# A minibinder against a phage head-tail connector protein

The target is a phage gp6-like head-tail connector protein from Eubacteriales, or possibly one domain of it.

Target sequence: MTSEQLTWITGEVMASLKLSDDKKSDVERCIRRIGTMVLIRCNREDIPKMLEPVIAQMAEDTLKEEMNLSGAGAVSSVTRGDTSITYRDDTALTQASSRLLKDYEPQLRRYKKMNLPK

The starting design is a minibinder of 71 residues.

Starting sequence: GLSMKEKSDILLDFMNDFIKNKFGGRPSEKDYDTFMKAAEKKIRELYSESQVEYYKDAAEEFFLDRVKEAQ

Predicted complex (target, then binder):
Amino acid sequence: MTSEQLTWITGEVMASLKLSDDKKSDVERCIRRIGTMVLIRCNREDIPKMLEPVIAQMAEDTLKEEMNLSGAGAVSSVTRGDTSITYRDDTALTQASSRLLKDYEPQLRRYKKMNLPK
Amino acid sequence: GLSMKEKSDILLDFMNDFIKNKFGGRPSEKDYDTFMKAAEKKIRELYSESQVEYYKDAAEEFFLDRVKEAQ
């Protein structure tokens, strides 16, 4: 992913979610992670231009889900609450990543490379 | 209306199907004007006027990539 692509995608996500500039680094890290997932999934070394809005939407979905998990504050009386909540936080993040790739498979499959030399 | 995810899915399916149906999946550079005319029409159905040039550039890249693969 080029610096120009990262800048464009970050701008789209920030504008869509109405995030303040102090969130920019967190958004960029999310986009870099998703970009790596897409490169691996598509067996590619580059991000095609049409995947820029796709990655933006993937990042928006991820950040919305993270904000929901964080904002929920699910159990404040956790001292007697049980360990199951702690384990579900890690499981929820892993499931979110798997769901993300599944949800965007129709778009990503158009850019999959077969039999990549080296 | 349609979400951005749905729009991108529709455009990618359209471009893939157009190349398959009109050029037998093996486009050449001479097919450029035919493809781009169809792609632009579809882009204008899905996206706002301010987005058209962005998605035309993306469609051109998609087409030229498929020409390269066909060689």

The binder rests its first and third helices on a mostly helical face of the target. From the first helix, K5, D9, L12, D13 and N16 lie along the target's stretch from D103 to Y111, while L11 and L12 reach the target's M50. From the third, Y54, Y55, D57, A58 and E61 cover the target's P48 to P53, and F62, D65 and R66 meet its R110 to K113.

All structures and changes in binding described here come from computation, and none has been measured. Each variant carries one edit and is compared with the parent, the best design up to that point.

## The first helix beside the target's R110

N16G is predicted to strengthen binding greatly. The binder's N16 lies against the target's R110, whereas glycine, with no side chain, hardly reaches it. The binder's neighbouring D17 now forms a salt bridge with R110. Glycine usually costs a helix some stability, but here removing the asparagine may give the arginine room to reach a charged partner. This variant becomes the parent.

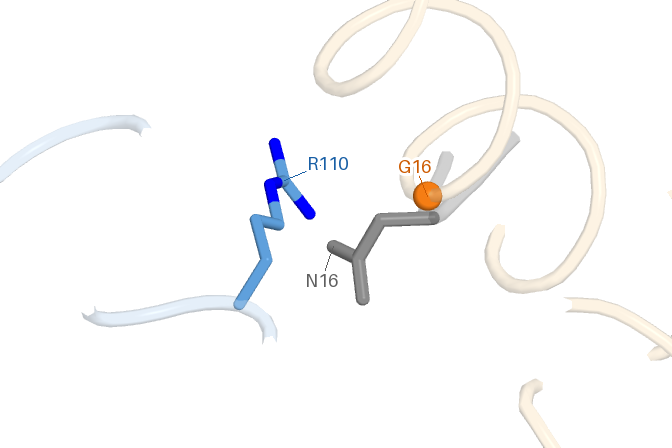
N16G beside the target's R110, with the old side chain in gray, the new residue in orange and target residues in blue. Dashes in these pictures mark polar contacts in a single prediction; a bond that most other predictions lack is treated as absent in the text.

## The third helix over the target's K49 to P53

With Y55N, predicted binding is much weaker. In the parent, the ring of Y55 covers the target's M50 and P53, both nonpolar. The variant yields no reliable model of the complex, so its contacts are unknown, but a short polar amide is probably a poor cover for such a surface. Y55 stays.

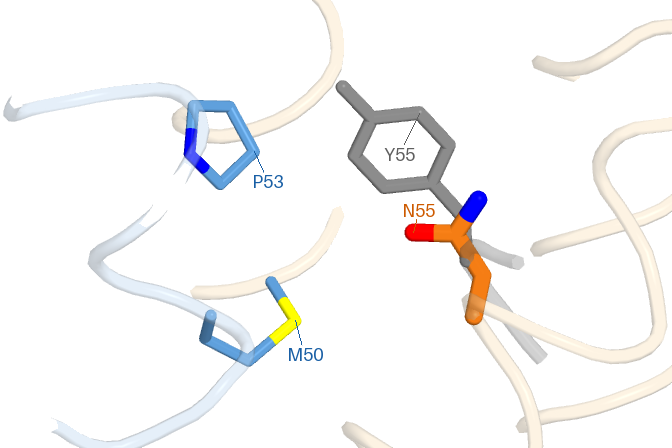
Y55N with the target's M50 and P53.

Y54K is predicted to weaken binding sharply. The binder's Y54 lies against the target's W8, K49 and P53, and hydrogen-bonds to the target's E52 and K49 backbone. Lysine still touches W8 and forms a salt bridge with E52, but gives up K49 and P53. Elsewhere, the binder's D57 loses the target's K49, and the bridge from D17 to the target's R110 disappears. The new charge pair apparently cannot replace a broad ring, and the edit is dropped.

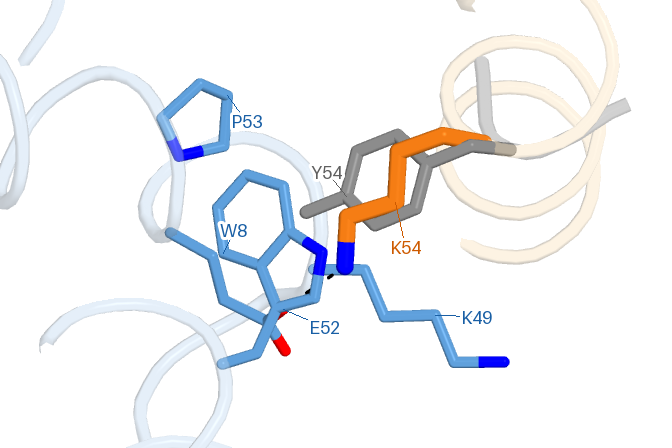
Y54K among the target's W8, K49, E52 and P53.

Y54F, at the same binder position, is predicted to strengthen binding. Phenylalanine keeps the contacts with the target's W8, K49 and P53 and loses the tyrosine's hydrogen bonds. Together with the lysine variant, this suggests that the ring is what matters. A hydroxyl must shed water to enter an interface, and its new bonds may not repay that cost. The parent now carries N16G and Y54F.

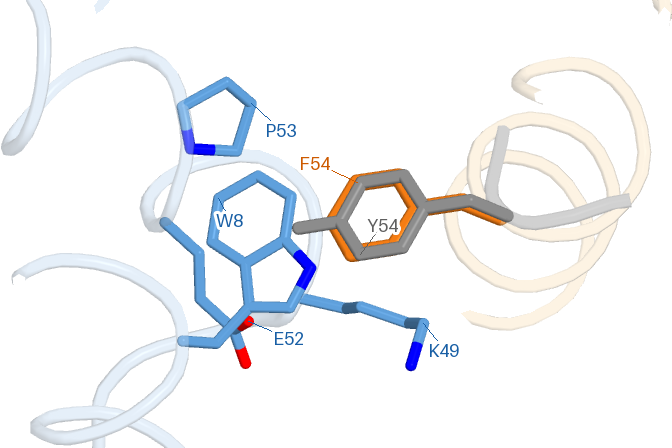
Y54F with the target's W8, K49, E52 and P53.

## Along both binding helices

Predicted binding weakens with S8R. In the parent, the binder's S8, on the first helix, hydrogen-bonds to the target's Q57. Arginine keeps that bond, adds one to the target's Q107, and stretches across the target's M50, P53 and V54. However, the binder's M4 loses its hold on Q57, and D17 its bridge to the target's R110. The likely difficulty is a long, charged side chain in largely nonpolar surroundings, where it also disturbs other contacts. The parent keeps its serine.

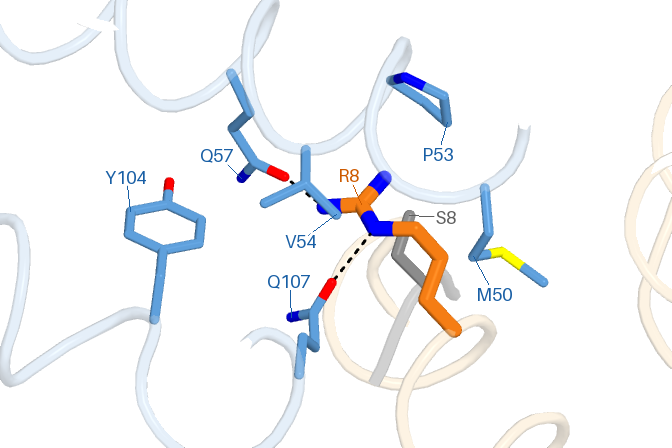
S8R with the target's M50, P53, V54, Q57, Y104 and Q107.

F62M leaves predicted binding about the same. The binder's F62, on the third helix, rests against the target's Y111, while methionine only grazes Y111 and R110. Close contact between the rings therefore seems dispensable, at least when a flexible nonpolar chain takes the space. With nothing gained, F62 remains.

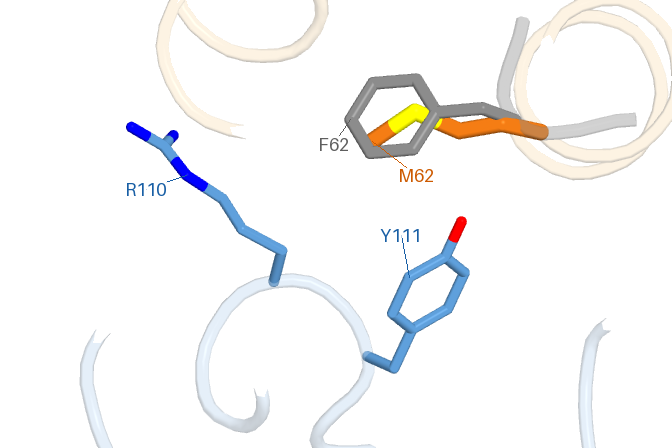
F62M near the target's R110 and Y111.

Y55K is predicted to weaken binding severely. As with asparagine at this binder position, no dependable pose emerges. Lysine has a long hydrocarbon stem, but it ends in a charge and lacks the flat face that tyrosine lays over the target's M50 and P53. Both results point to a need for broad nonpolar cover, and the tyrosine is retained.

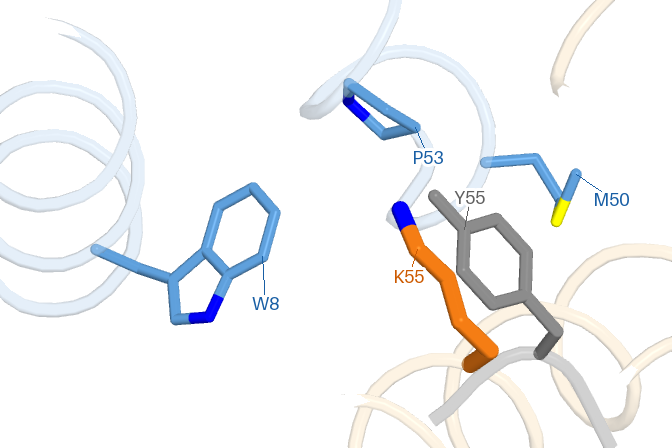
Y55K with the target's W8, M50 and P53.

The binder edit D57Q makes no appreciable difference to predicted binding. Aspartate and glutamine both lie against the target's K49. Since a neutral amide serves as well as the acid, the negative charge here seems to contribute little. The parent is unchanged.

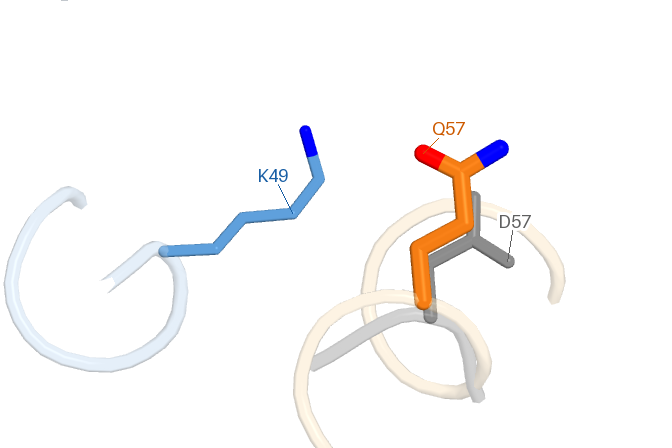
D57Q beside the target's K49.

For D13E, predicted binding is again essentially level. The binder's D13 forms a salt bridge with the target's R110, and the longer glutamate scarcely touches that arginine. The bridge may be cheap to lose because water competes for exposed charges, or because the binder's D17 also pairs with R110. The edit is not kept.

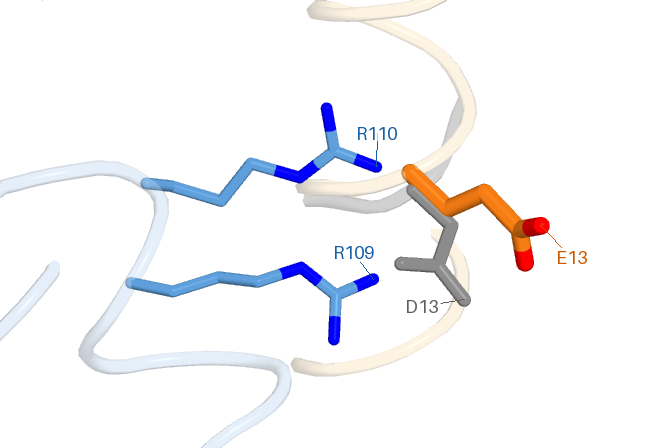
D13E with the target's R109 and R110.

E61D has little effect on predicted binding. The binder's E61 touches the target's loop residue P48 and hydrogen-bonds to the backbone of the target's K49. The shorter aspartate preserves that bond and lies against K49 in place of P48, while the binder's D65 gains a salt bridge to the target's R44. Either acid appears able to serve the backbone, and E61 stays.

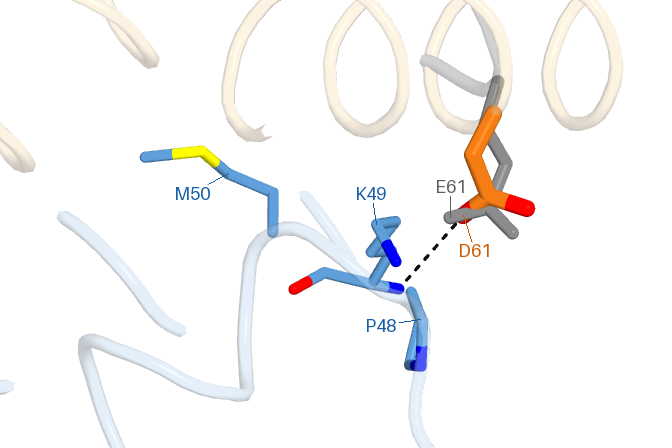
E61D with the target's P48, K49 and M50.

## The target's Y104 to Y111 and its P48 loop

F62L is predicted to weaken binding markedly. Leucine makes only glancing contact with the target's Y111, where the phenylalanine sits closely. The target's R110 also loses its salt bridge with the binder's D17 and its backbone hydrogen bond with the binder's R66. Because methionine loosens the Y111 contact without penalty, that loss alone cannot be the explanation. The branched leucine may instead unsettle the arrangement around R110. It is set aside.

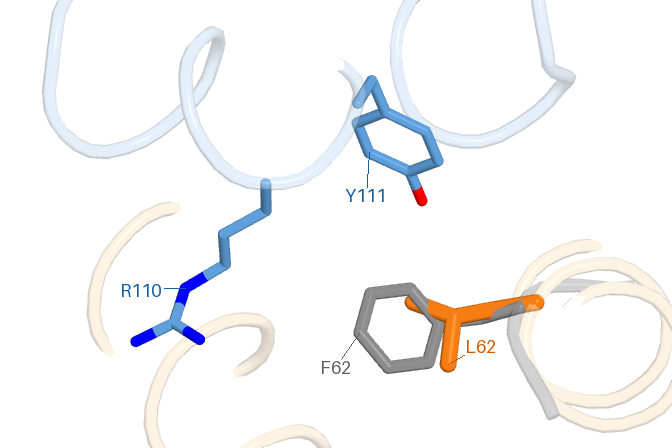
F62L near the target's R110 and Y111.

K5P brings a large predicted loss of binding. The parent's K5 lies against the target's Y104. Proline still touches Y104, reaches the target's Q57 and makes a backbone hydrogen bond to the target's Q107, but the binder's M4 loses both its packing and its backbone bond to Q57. Proline restricts the backbone and has no amide hydrogen, so it may reshape the start of the first helix. The contacts alone do not explain so large a loss. K5 is kept.

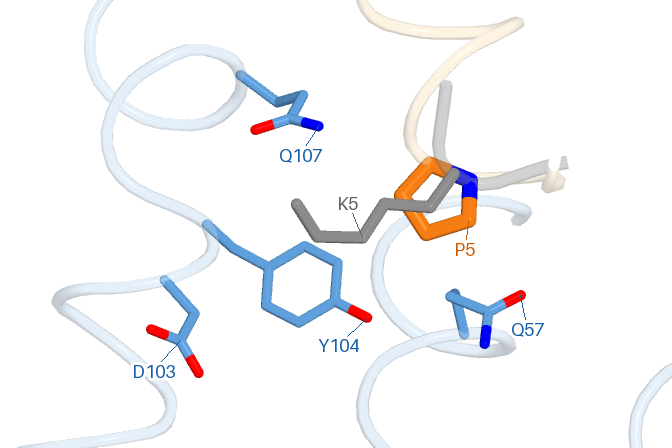
K5P with the target's Q57, D103, Y104 and Q107.

E61R is predicted to weaken binding greatly, and the variant cannot be placed on the target with confidence. The binder's glutamate hydrogen-bonds to the backbone of the target's K49, presumably by accepting from its amide. An arginine side chain cannot accept that bond, and it would bring positive charge close to a lysine. The parent keeps the acid.

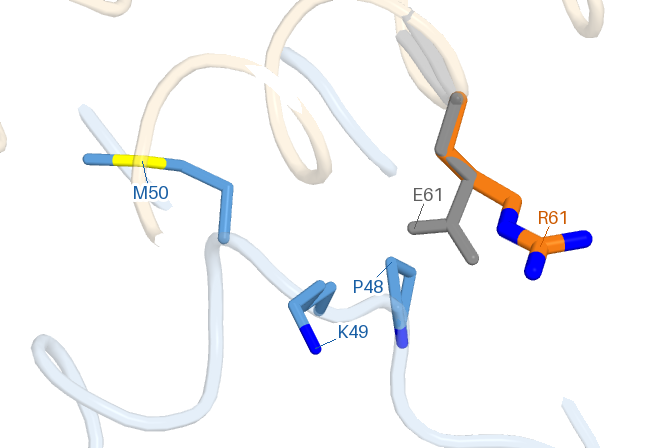
E61R, laid onto the parent's pose, with the target's P48, K49 and M50.

Binding is predicted to be far weaker with L12N. The binder's L12 sits among the target's M50, Q107 and Y111. Asparagine still touches M50 and Y111, and even hydrogen-bonds to Y111, but it loses Q107, and the binder's S8 loses its bond to the target's Q57. The two side chains are similar in size, so polarity is the likely cause: the new bond probably does not pay for placing an amide in a greasy site. Leucine remains.

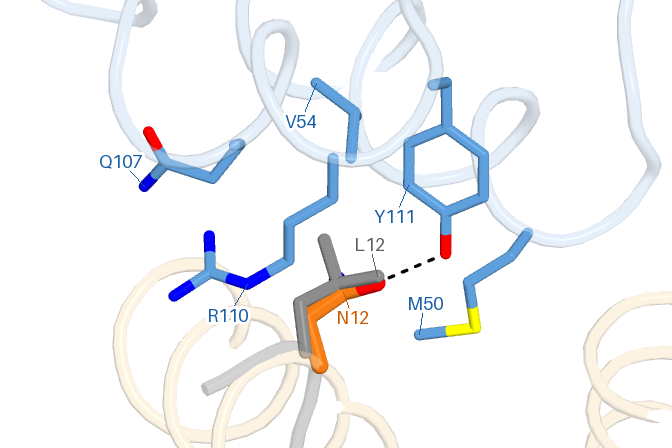
L12N among the target's M50, V54, Q107, R110 and Y111.

F62Y is predicted to weaken binding. Tyrosine rests on the target's Y111 as phenylalanine does, and its hydroxyl finds no partner on the target. The bridge between the binder's D17 and the target's R110 is lost, as it is with leucine but not methionine. This hints that position 62 matters partly through its effect on residues nearby. The edit is not adopted.

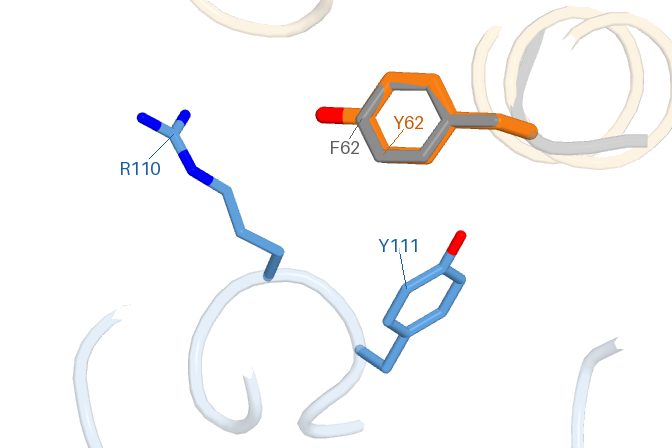
F62Y with the target's R110 and Y111.

## The surface around the target's K49 and M50

The binder edit F54E is predicted to weaken binding drastically. The parent's ring spans the target's W8, K49 and P53, whereas the glutamate variant has no trustworthy pose. An acid might pair with K49, but it would also sit near the target's E52 and leave nonpolar surface poorly covered. With both lysine and glutamate faring badly, the site appears to prefer a ring to a charge of either sign. F54 stays.

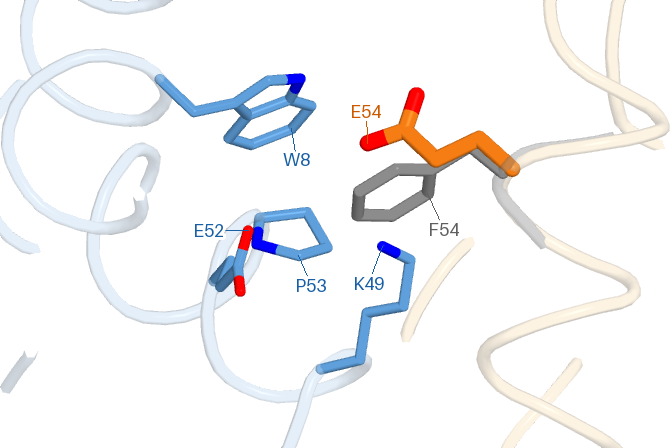
F54E, laid onto the parent's pose, with the target's W8, K49, E52 and P53.

E61K causes a steep fall in predicted binding. The binder's lysine lies against the target's K49, but the glutamate's bond to that residue's backbone and its contact with the target's P48 are gone. The binder's D57 gains a salt bridge with K49, while M4 loses its contacts with the target's Q57. This fits the arginine and aspartate results: position 61 seems to want a negatively charged hydrogen-bond acceptor. The parent is unchanged.

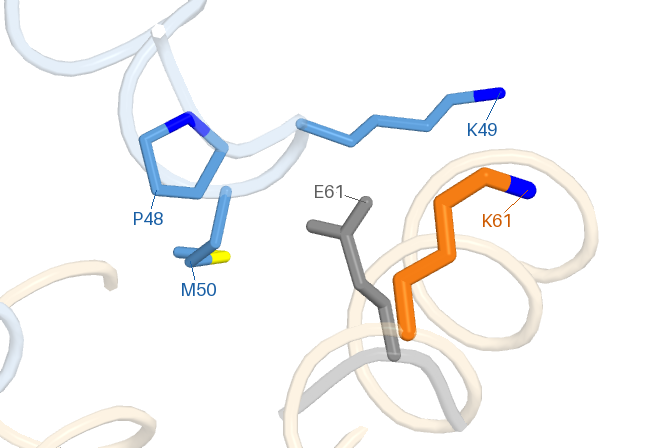
E61K with the target's P48, K49 and M50.

S8F is predicted to strengthen binding. In place of the serine's hydrogen bond to the target's Q57, the binder's new ring nestles against the target's M50, L51, V54, Q107 and Y111. The binder's M4 gives up its backbone bond to Q57 but gains the target's V54, and E61 settles against the target's K49. The binder's K5 now packs against Q107, while D9 and L12 no longer do. Arginine is also large and is predicted to weaken binding here, so the gain probably comes from filling a hydrophobic hollow with an uncharged ring. The edit is carried forward.

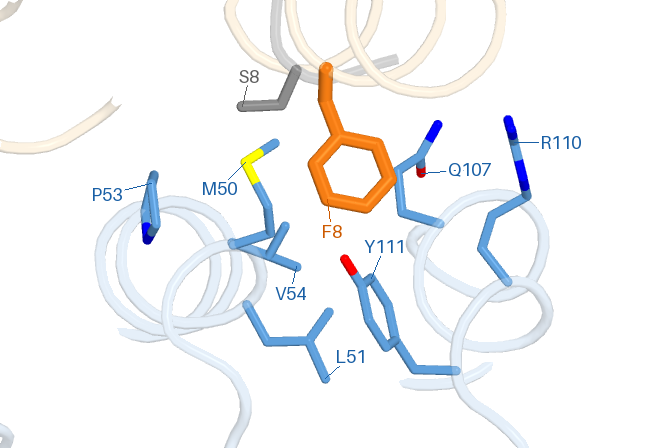
S8F among the target's M50, L51, P53, V54, Q107, R110 and Y111.

## The interface as a whole

The best design combines S8F, N16G and Y54F. It is predicted to bind far more strongly than the starting design, and its interface is modelled with confidence.

Final sequence: GLSMKEKFDILLDFMGDFIKNKFGGRPSEKDYDTFMKAAEKKIRELYSESQVEFYKDAAEEFFLDRVKEAQ

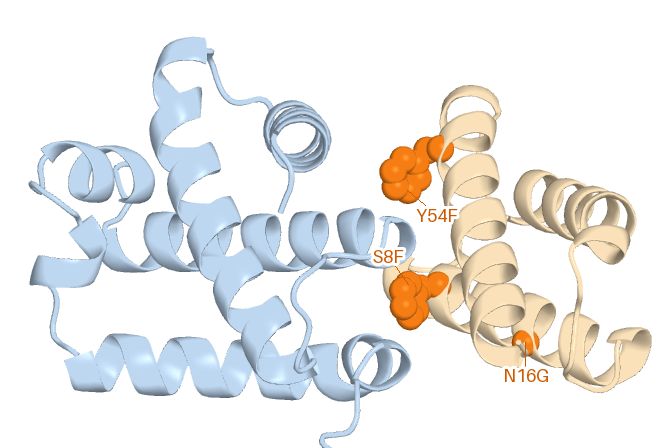
The final complex, with the target in pale blue, the binder in pale orange and the side chains that differ from the start as orange spheres.

The predictions favor a nonpolar core built around the target's M50, which the binder's F8, L11, L12, Y55 and A58 all touch. They favor phenylalanine at binder position 8, reaching the target's L51, V54 and Y111, and leucine beside it at 12. On the third helix they favor aromatic rings at 54 and 55, with phenylalanine preferred at 54 against the target's W8, K49 and P53.

Around this core, they favor an acid at binder position 61 for the target's K49 backbone, and glycine over asparagine at 16 near the target's R110. Binder positions 13 and 57 tolerate the conservative changes tried. Position 62 accepts phenylalanine or methionine, although it is not among the final model's close contacts.

The choices to avoid, on these predictions, are charged or small polar replacements for the binder's core residues, even when they add a hydrogen bond or salt bridge, along with positive charge at 61, proline at 5, and leucine or tyrosine at 62.